# Mutations in an antibody Fv against a Runella response regulator receiver

The target was a response regulator receiver from Runella.

Target sequence: MTNELLLIDDDKFFIMMAKKMVAKCALHPSPLTFENGRLALDHLKEVYNTENVFILLLDINMPIMDGWGLLEGLKAFASPENTFVVMVTSSTDEADIKKAHQSPFVVDYLTKPLMSHTLNRLRDIPALHPFFLPKN

Starting Fv, numbered sequentially along each chain: VH: QVQLVQSGAEVKKPGSSVKVSCKASGYTFGRFLLHWVRQAPGQGLEWIGYIVPGYDYTEYNQNFKDKATITADESTNTAYMELSSLRSEDTAFYFCARQGNRTSYWGQGTTVTVSS VL: DIQLTQSPSSLSASVGDRVTMSCKSSQSLRNEGLEIDYLAWYQQKPGKAPKLLIYWATSLQSGVPSRFSGSGSGTDFTLTISSLQPEDIATYYCHQYQLKTTFGGGTKLEIK

Computed backbone of the complex, before any changes:
């Protein structure tokens, strides 16, 4: 419809909790979920267009294709003008933070666990703010 | 390619109003903040406010909330800024702008001159 | 609201000089997760729109000469021109862009 929110993480318990938090925060009515980078990338290749906005909550460590592989794959067709990635991961490794910083798609880096106050911070990320404005 | 094209220069008398347009292309107009900024002669940049056209949502600098009205028309991808009750102090260069995280897109600017 | 204070308000230097100018924010602009600051530097020449030089306080925009650099974090920021060129005559603005955006008062750079 207008904004797509993608939850990309191989941890099924985390995905279930994240969906509940997204609903609790009224962040998005219908987030999509993917268990690895390959599934998410394949979906995006099929539906990508410049008319929509794509917001990805992306874990690093996943089987088949990890978060870095997804970020690399996005370069083939996506634009950082309508595709935004927030890393949501257990890693506090400085090397991972620097690597995320270098991607043209990444706009924030959040450490798990994802609490409702942490998730509501997405509204205050300048690049994402317009997509989370209150609606009547 | 993102472009913002503004309407031409205006000369107005005190007490009148003016409406400056900003036509956007190269991005989804209704989903992003579009800012208005003024610059009086010899002065710095002063933020007026923004609109998110698709949500009909505006925020204003406190100093401009009784002076400026920002609107948009999604059917023409055009934003507007109207200044009311013009005074000589409103003589300035007016810009529209879209600020990205790593990028910045500005209109060419519109001169508004208020004189008797 | 976040206030930005630039200093000096004007500055005069010779071609080849190293030039620095300062921007101080009333509140931290830091994003601790990505380790960036929501501070930009702009160059503006008379009659022209501002041109983005530096984003995230320290990241050089594509196509901007490498003699420009940004440094600092949190509340204190610096723009540096390592070797001033004649075409660098302009007014320079810092700009915070968290939500309600704010510009500094500017530093007018002139060549002696």
């Amino acid at each position: 419809m207008t904004n797509e929110l993608l939850l990309i993480d191989d941890d099924k318990f985390f995905i279930m909790m994240a969906k509940k938090m997204v609903a609790k925060c009224a962040l998005h009515p219908s987030p999509l979920t993917f268990e690895n980078g390959r599934l998410a990338l394949d979906h995006l290749k099929e539906v990508y267009n410049t008319e929509n906005v794509f917001i990805l909550l992306l874990d690093i460590n996943m089987p088949i294709m990890d978060g870095w592989g997804l970020l690399e794959g996005l370069k083939a067709f996506a634009s950082p003008e309508n595709t935004f990635v927030v890393m949501v991961t257990s890693s506090t490794d400085e090397a991972d933070i620097k690597k995320a910083h270098q991607s043209p798609f990444v706009v924030d880096y959040l450490t798990k666990p994802l609490m409702s106050h942490t998730l509501n911070r997405l509204r205050d990320i300048p690049a994402l703010h317009p997509f989370f404005l209150p609606k009547n | 390619q993102v472009q913002l094209v503004q309407s031409g220069a205006e000369v107005k008398k005190p007490g009148s109003s003016v409406k400056v347009s900003c036509k956007a292309s190269g991005y989804t107009f209704g989903r992003f903040l579009l800012h208005w900024v003024r610059q009086a002669p010899g002065q710095g940049l002063e933020w007026i406010g923004y609109i998110v056209p698709g949500y009909d949502y505006t925020e204003y600098n406190q100093n401009f909330k009784d002076k400026a009205t920002i609107t948009a028309d999604e059917s023409t991808n055009t934003a507007y800024m109207e200044l009311s009750s013009l005074r000589s102090e409103d003589t300035a260069f007016y810009f529209c702008a879209r600020q990205g995280n790593r990028t910045s897109y500005w209109g060419q600017g519109t001169t508004v001159t208020v004189s008797s | 609201d976040i206030q930005l204070t630039q200093s000096p308000s004007s500055l005069s230097a010779s071609v080849g000089d190293r030039v620095t100018m300062s921007c101080k924010s009333s509140q931290s602009l830091r994003n601790e997760g990505l380790e960036i600051d929501y501070l930009a530097w702009y160059q503006q020449k008379p009659g022209k729109a501002p041109k983005l030089l530096i984003y995230w306080a320290t990241s050089l925009q594509s196509g901007v000469p490498s003699r420009f650099s940004g440094s600092g974090s949190g509340t204190d920021f610096t723009l540096t021109i390592s070797s001033l060129q004649p075409e660098d005559i302009a007014t320079y603005y810092c700009h915070q862009y968290q939500l309600k955006t704010t510009f500094g008062g500017g530093t007018k750079l002139e060549i002696k």

All structures and binding effects were predicted by computation; none was measured.

Step 1. Heavy-chain R31->Y (CDR-H1) and T103->N (CDR-H3) were combined with light-chain W56->N (CDR-L2). R31 had hydrogen-bonded to the backbone of target E51 and packed against target V53 and F131, T103 had no stable contact, and W56 had rested on target H101. Computed binding went down sharply, and the starting design remained the parent. No reliable complex was predicted. Removing contacts from both chains may have been too costly, but the mutations could not be judged separately.

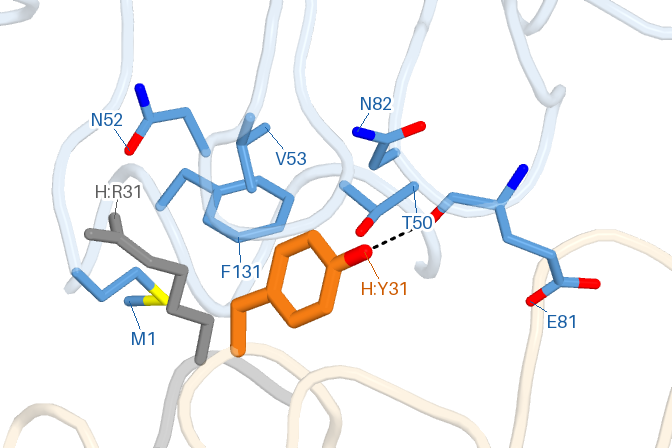
Heavy-chain R31->Y near target V53, E81 and F131, with the old side chain gray, the new one orange and target residues blue. Each close-up shows one of several predicted models, with close polar atoms joined by dashes; the text counts only contacts that most of the models share.

Step 2. Light-chain Y38->I replaced a CDR-L1 tyrosine that lay against P126 in a target helix. Computed binding was essentially unchanged, and the parent was kept. Isoleucine made no consistent contact and a few contacts elsewhere lapsed, but light-chain L99 now reached target P126, perhaps compensating.

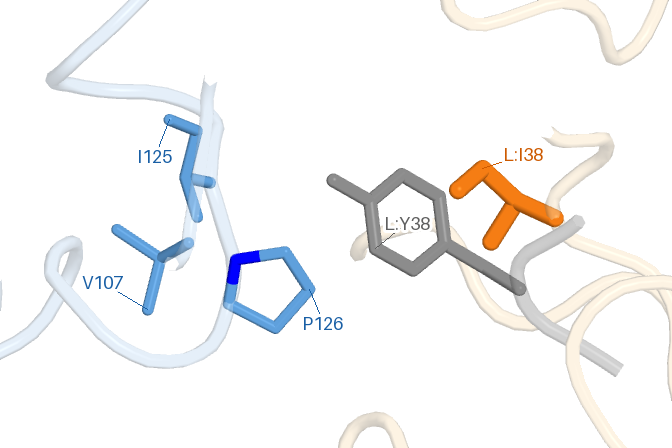
Light-chain Y38->I with target V107, I125 and P126.

Step 3. Light-chain N31->W altered a CDR-L1 residue that hydrogen-bonded to D108 in a target strand. The result was a large drop in computed binding, and the Fv could not be placed with confidence. The bulky indole probably could not fit where the small amide had met the carboxylate.

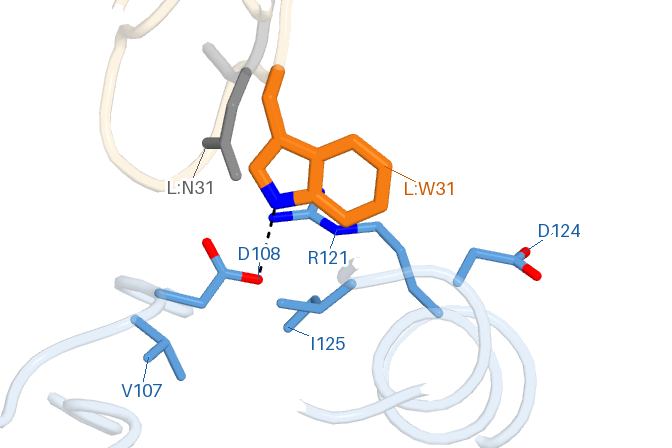
Light-chain N31->W with target D108, R121 and D124.

Step 4. Heavy-chain Y50->K changed a CDR-H2 tyrosine that only grazed target H129. Computed binding went far down, leaving no dependable pose. So slight a contact did not explain the loss, although the ring may have supported neighbouring binder loops in a way that a flexible, charged lysine could not.

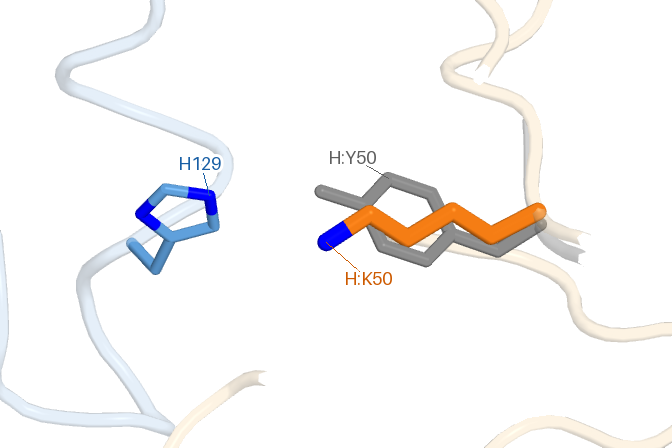
Heavy-chain Y50->K laid onto the parent's pose, beside target H129.

Step 5. Light-chain G33->D added a side chain where CDR-L1 skimmed target I97, D108 and Y109. Computed binding fell steeply, and the binding mode became uncertain. Glycine may have been needed for its small size or backbone freedom, with repulsion from target D108 a possible further penalty.

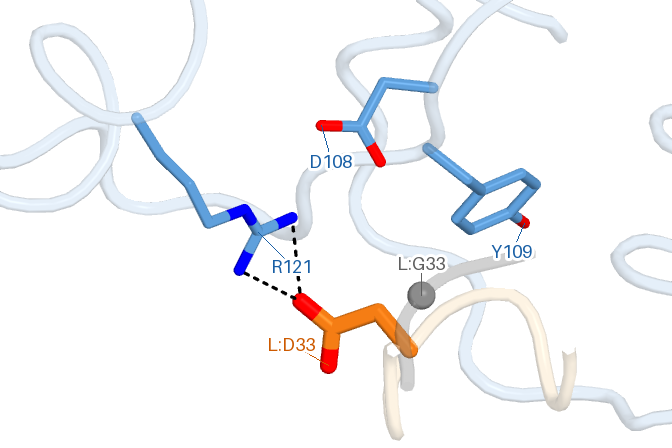
Light-chain G33->D with target D108, Y109 and R121.

Step 6. Light-chain Y38->K put lysine in place of the ring lying on target P126. This sent computed binding down by a wide margin, with no convincing complex. Because isoleucine had been tolerated, the likely cause was a charge introduced into nonpolar surroundings, more than loss of the ring.

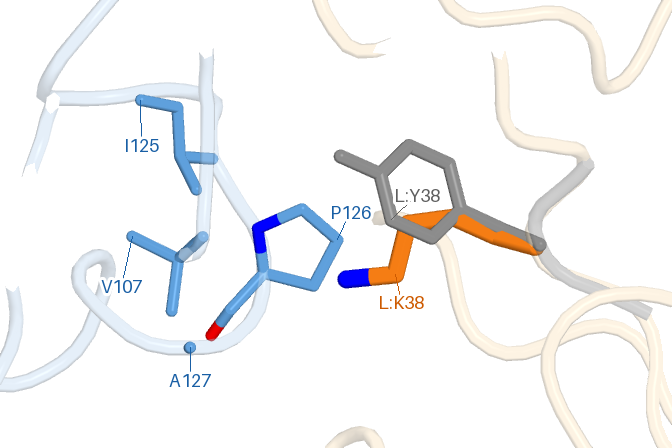
Light-chain Y38->K laid onto the parent's pose, with target V107, I125, P126 and A127.

Step 7. Heavy-chain R102->L replaced a CDR-H3 arginine that hydrogen-bonded to the backbone of target H101, S103 and V106 and packed against target P104. Computed binding went up, and the variant became the parent. Leucine gave up those hydrogen bonds but kept the proline contact, while heavy-chain R31 gained one with target M1. The arginine's bonds may not have repaid the cost of stripping water from its charge, whereas leucine could cover the proline without that cost.

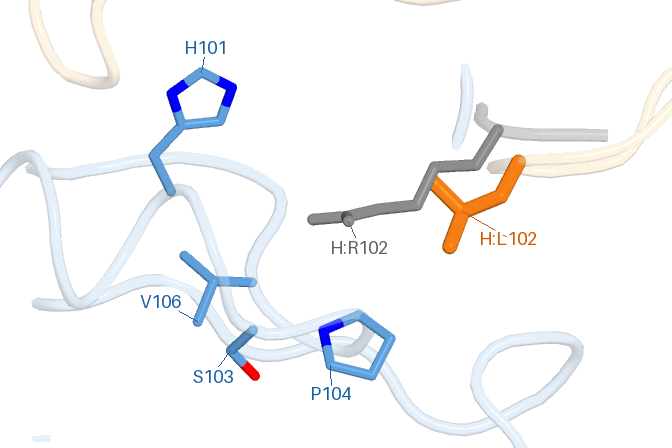
Heavy-chain R102->L with target H101, S103, P104 and V106.

Step 8. Heavy-chain Y50->W enlarged the aromatic residue at the edge of target H129. Computed binding went down substantially. Tryptophan packed against that histidine, but heavy-chain Y55 lost its contacts with target P130 and L133. The larger ring plausibly displaced CDR-H2, which, like the lysine result, suggested that tyrosine helped position this loop.

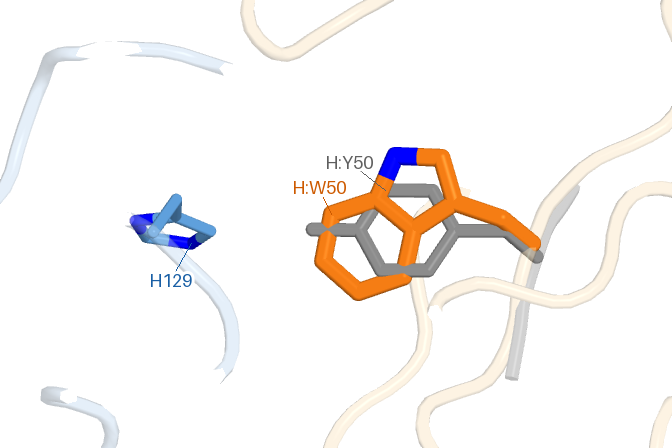
Heavy-chain Y50->W beside target H129.

Step 9. Light-chain G33->V placed a branched, uncharged residue at the glycine bordering target I97, D108 and Y109. A steep fall in computed binding followed, and no trustworthy pose emerged. Since valine and aspartate behaved alike, crowding or backbone strain was a better explanation than charge alone.

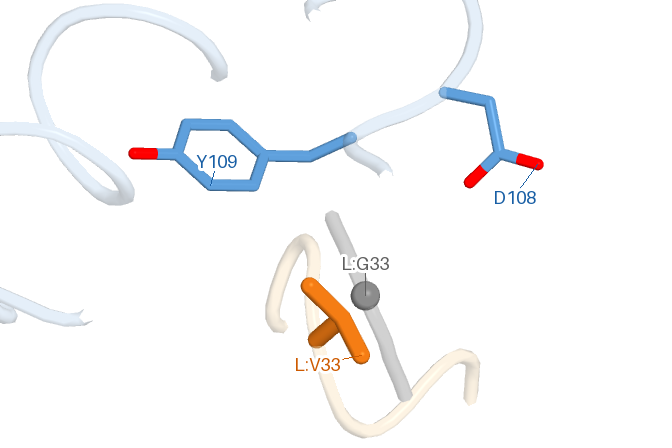
Light-chain G33->V with target D108 and Y109.

Step 10. Heavy-chain N101->H and L102->R (CDR-H3) were made with light-chain E35->L (CDR-L1). N101 had contacted target F84 and A127, L102 had covered target P104, and E35 had touched target I97 near the like-charged target E94. Computed binding went down. The histidine met target V107, the arginine regained backbone bonds to target H101 and S103, and the new leucine lay against target E94 and I97, while light-chain L34 lost target V106. Reversing step 7 may have contributed, although this combination isolated no cause.

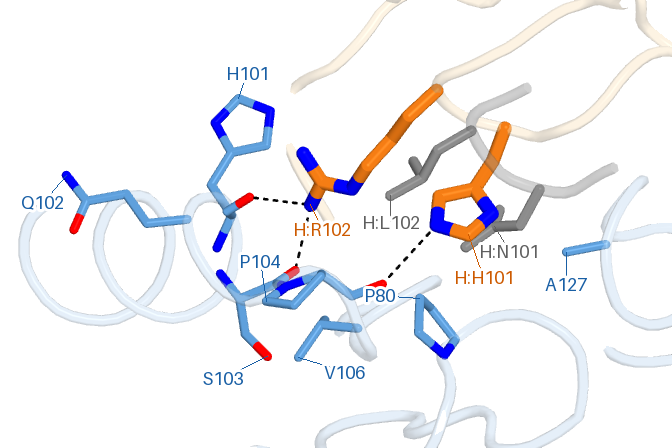
Heavy-chain N101->H and L102->R with target P80, H101, S103, P104 and A127.

Step 11. Heavy-chain L102->Y exchanged the leucine on target P104 for an aromatic residue. Relative to the parent, computed binding went down. Tyrosine found no lasting contact, suggesting that its long, rigid ring fitted this target loop less well than a compact aliphatic group.

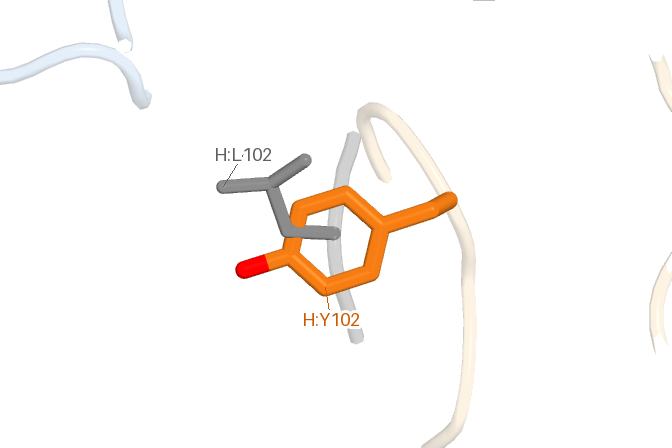
Heavy-chain L102->Y, with the parent laid onto the new pose and no target residue near enough to draw.

Step 12. Heavy-chain F32->H (CDR-H1) and L102->R accompanied light-chain I36->G (CDR-L1). The old residues had packed against target E81, P104 and H101, respectively. Computed binding dropped a long way. Histidine and glycine scarcely reached their partners, while arginine kept the proline contact and bonded to the backbone of target S103. Thinner packing at two sites probably added to the cost of restoring arginine, in unknown proportions.

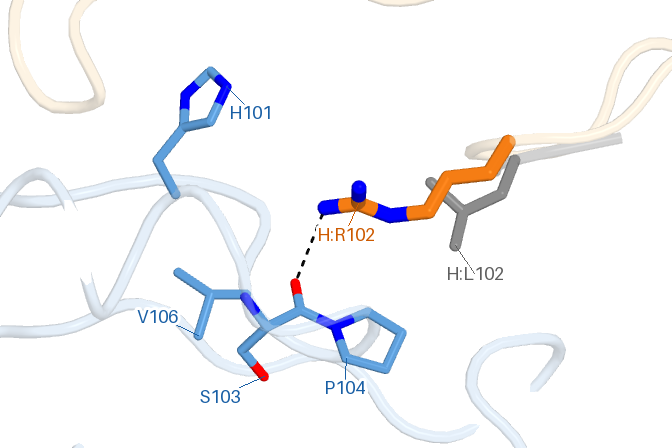
Heavy-chain L102->R with target H101, S103, P104 and V106.

Step 13. Heavy-chain N101->H was made alone, at the asparagine contacting target F84 and A127. Computed binding went up, and the mutation joined R102->L in the parent. Histidine kept both contacts, added target V107 and hydrogen-bonded to the backbone of target P104, although heavy-chain Y55 lost target P130. The imidazole appeared to fill a largely nonpolar site while satisfying a backbone group. The loss in step 10 therefore probably arose from the accompanying mutations.

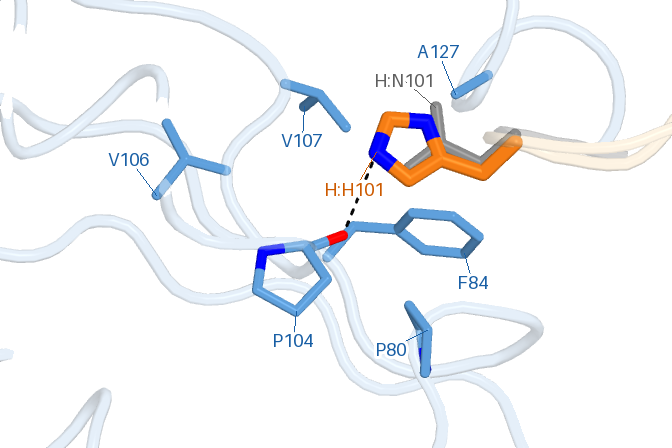
Heavy-chain N101->H with target F84, P104, V107 and A127.

Step 14. The heavy chain received L33->M (CDR-H1), G54->R (CDR-H2) and R98->Y (CDR-H3). L33 had rested on target P130, G54 had no regular partner, and R98 had formed a salt bridge with target E81. Computed binding rose, and all three were carried forward. Methionine kept the proline contact, R54 made no persistent contact, and tyrosine only brushed target E81. Elsewhere, heavy-chain F32 gained target F131, heavy-chain L102 gained target P80, and the heavy-chain H101 backbone bonded to target E81. Losing the salt bridge may have let CDR-H3 settle against that target loop, but no single mutation could be credited.

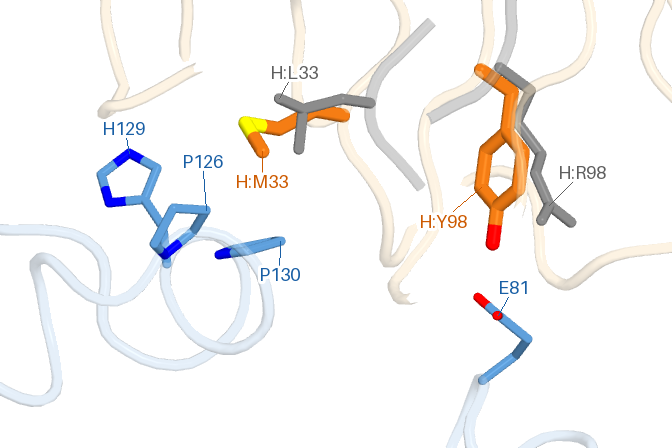
Heavy-chain L33->M and R98->Y with target E81, P126, H129 and P130.

Step 15. Light-chain L34->Y and Y38->M (CDR-L1) were combined with light-chain Y97->V (CDR-L3). L34 had nestled among target A100, H101 and V106 through Y109, and both tyrosines had touched target P126. Computed binding went down greatly, and the complex could not be modelled reliably. Overfilling the leucine's site and uncovering the proline were both plausible causes, and could not be separated.

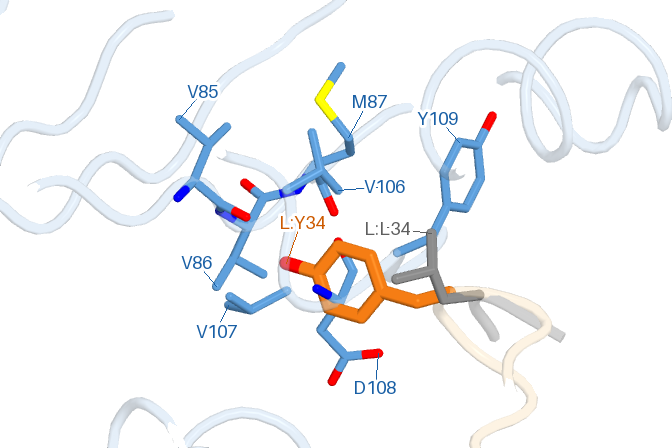
Light-chain L34->Y laid onto the parent's pose, with target V106, V107, D108 and Y109.

Step 16. Light-chain N31->H substituted another polar residue for the asparagine bonded to target D108. Computed binding declined. Histidine preserved the hydrogen bond, but light-chain L34 lost target Y109. Together with the larger loss for tryptophan, this suggested that extra bulk here disturbed the seating of CDR-L1.

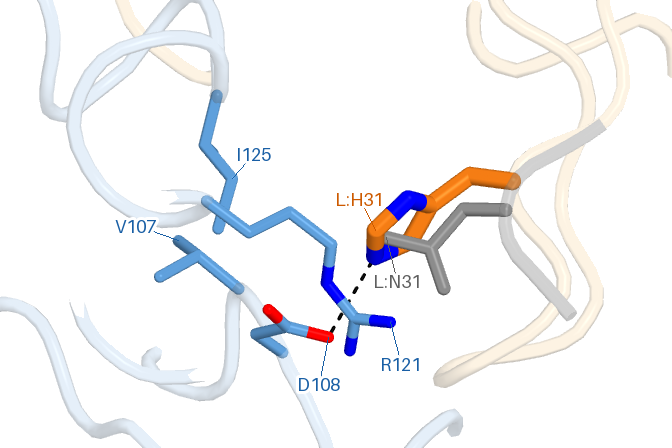
Light-chain N31->H with target V107, D108, R121 and I125.

Step 17. Light-chain Y38->L replaced the tyrosine on target P126 with an aliphatic residue. Computed binding went down, so the parent was retained. Leucine still touched the proline, but light-chain L34 lost target Y109 and heavy-chain R31 lost a bond to the backbone of target T2. A small shift of the whole Fv was possible. The local contacts did not explain why isoleucine, in an earlier parent, had been tolerated.

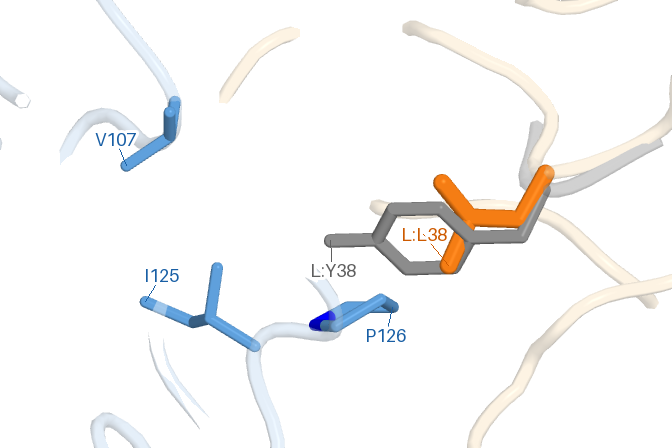
Light-chain Y38->L with target V107, I125 and P126.

The best design was the product of step 14, with computed binding far above that of the starting Fv. It carried heavy-chain L33->M, G54->R, R98->Y, N101->H and R102->L with an unchanged light chain, and its interface was predicted with confidence.

Final sequence: VH: QVQLVQSGAEVKKPGSSVKVSCKASGYTFGRFMLHWVRQAPGQGLEWIGYIVPRYDYTEYNQNFKDKATITADESTNTAYMELSSLRSEDTAFYFCAYQGHLTSYWGQGTTVTVSS VL: DIQLTQSPSSLSASVGDRVTMSCKSSQSLRNEGLEIDYLAWYQQKPGKAPKLLIYWATSLQSGVPSRFSGSGSGTDFTLTISSLQPEDIATYYCHQYQLKTTFGGGTKLEIK

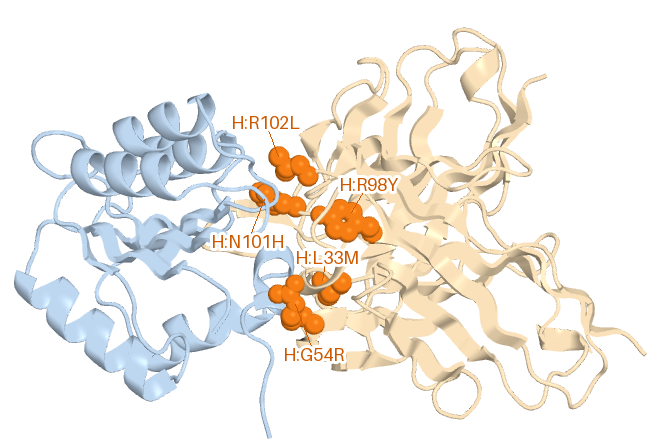
The final complex, with the target pale blue, the binder pale orange and side chains that differ from the start as orange spheres.

In heavy-chain CDR-H3, the predictions favored histidine at 101, packing against target F84, V107 and A127 while bonding to the target backbone, and leucine at 102, covering target P80 and P104. Arginine and tyrosine both did less well at 102. Heavy-chain M33, R54 and Y98 were supported only as a set, in which target E81 bonded to the CDR-H3 backbone without the salt bridge. Heavy-chain Y50, which finally hydrogen-bonded to target H129, was strongly preferred to lysine or tryptophan. Nonpolar and aromatic residues of CDR-H1 and CDR-H2 covered target P130, F131, L133 and P134, and heavy-chain R31 bonded to target T2, N3 and E51, although none of these was mutated alone.

In the light chain, the predictions favored a close-fitting CDR-L1, with a small amide at 31 for target D108 and glycine at 33. Light-chain L34 made the broadest contact, between a target helix and strand, but was varied only in combination. Light-chain Y38 and Y97 covered target P126, and position 38 accepted isoleucine, did worse with leucine and much worse with lysine. Overall, the models favored snug, mostly uncharged side chains at the centre of the interface, and disfavored added bulk at light-chain 31 and 33 or positive charge at light-chain 38 and heavy-chain 50 and 102.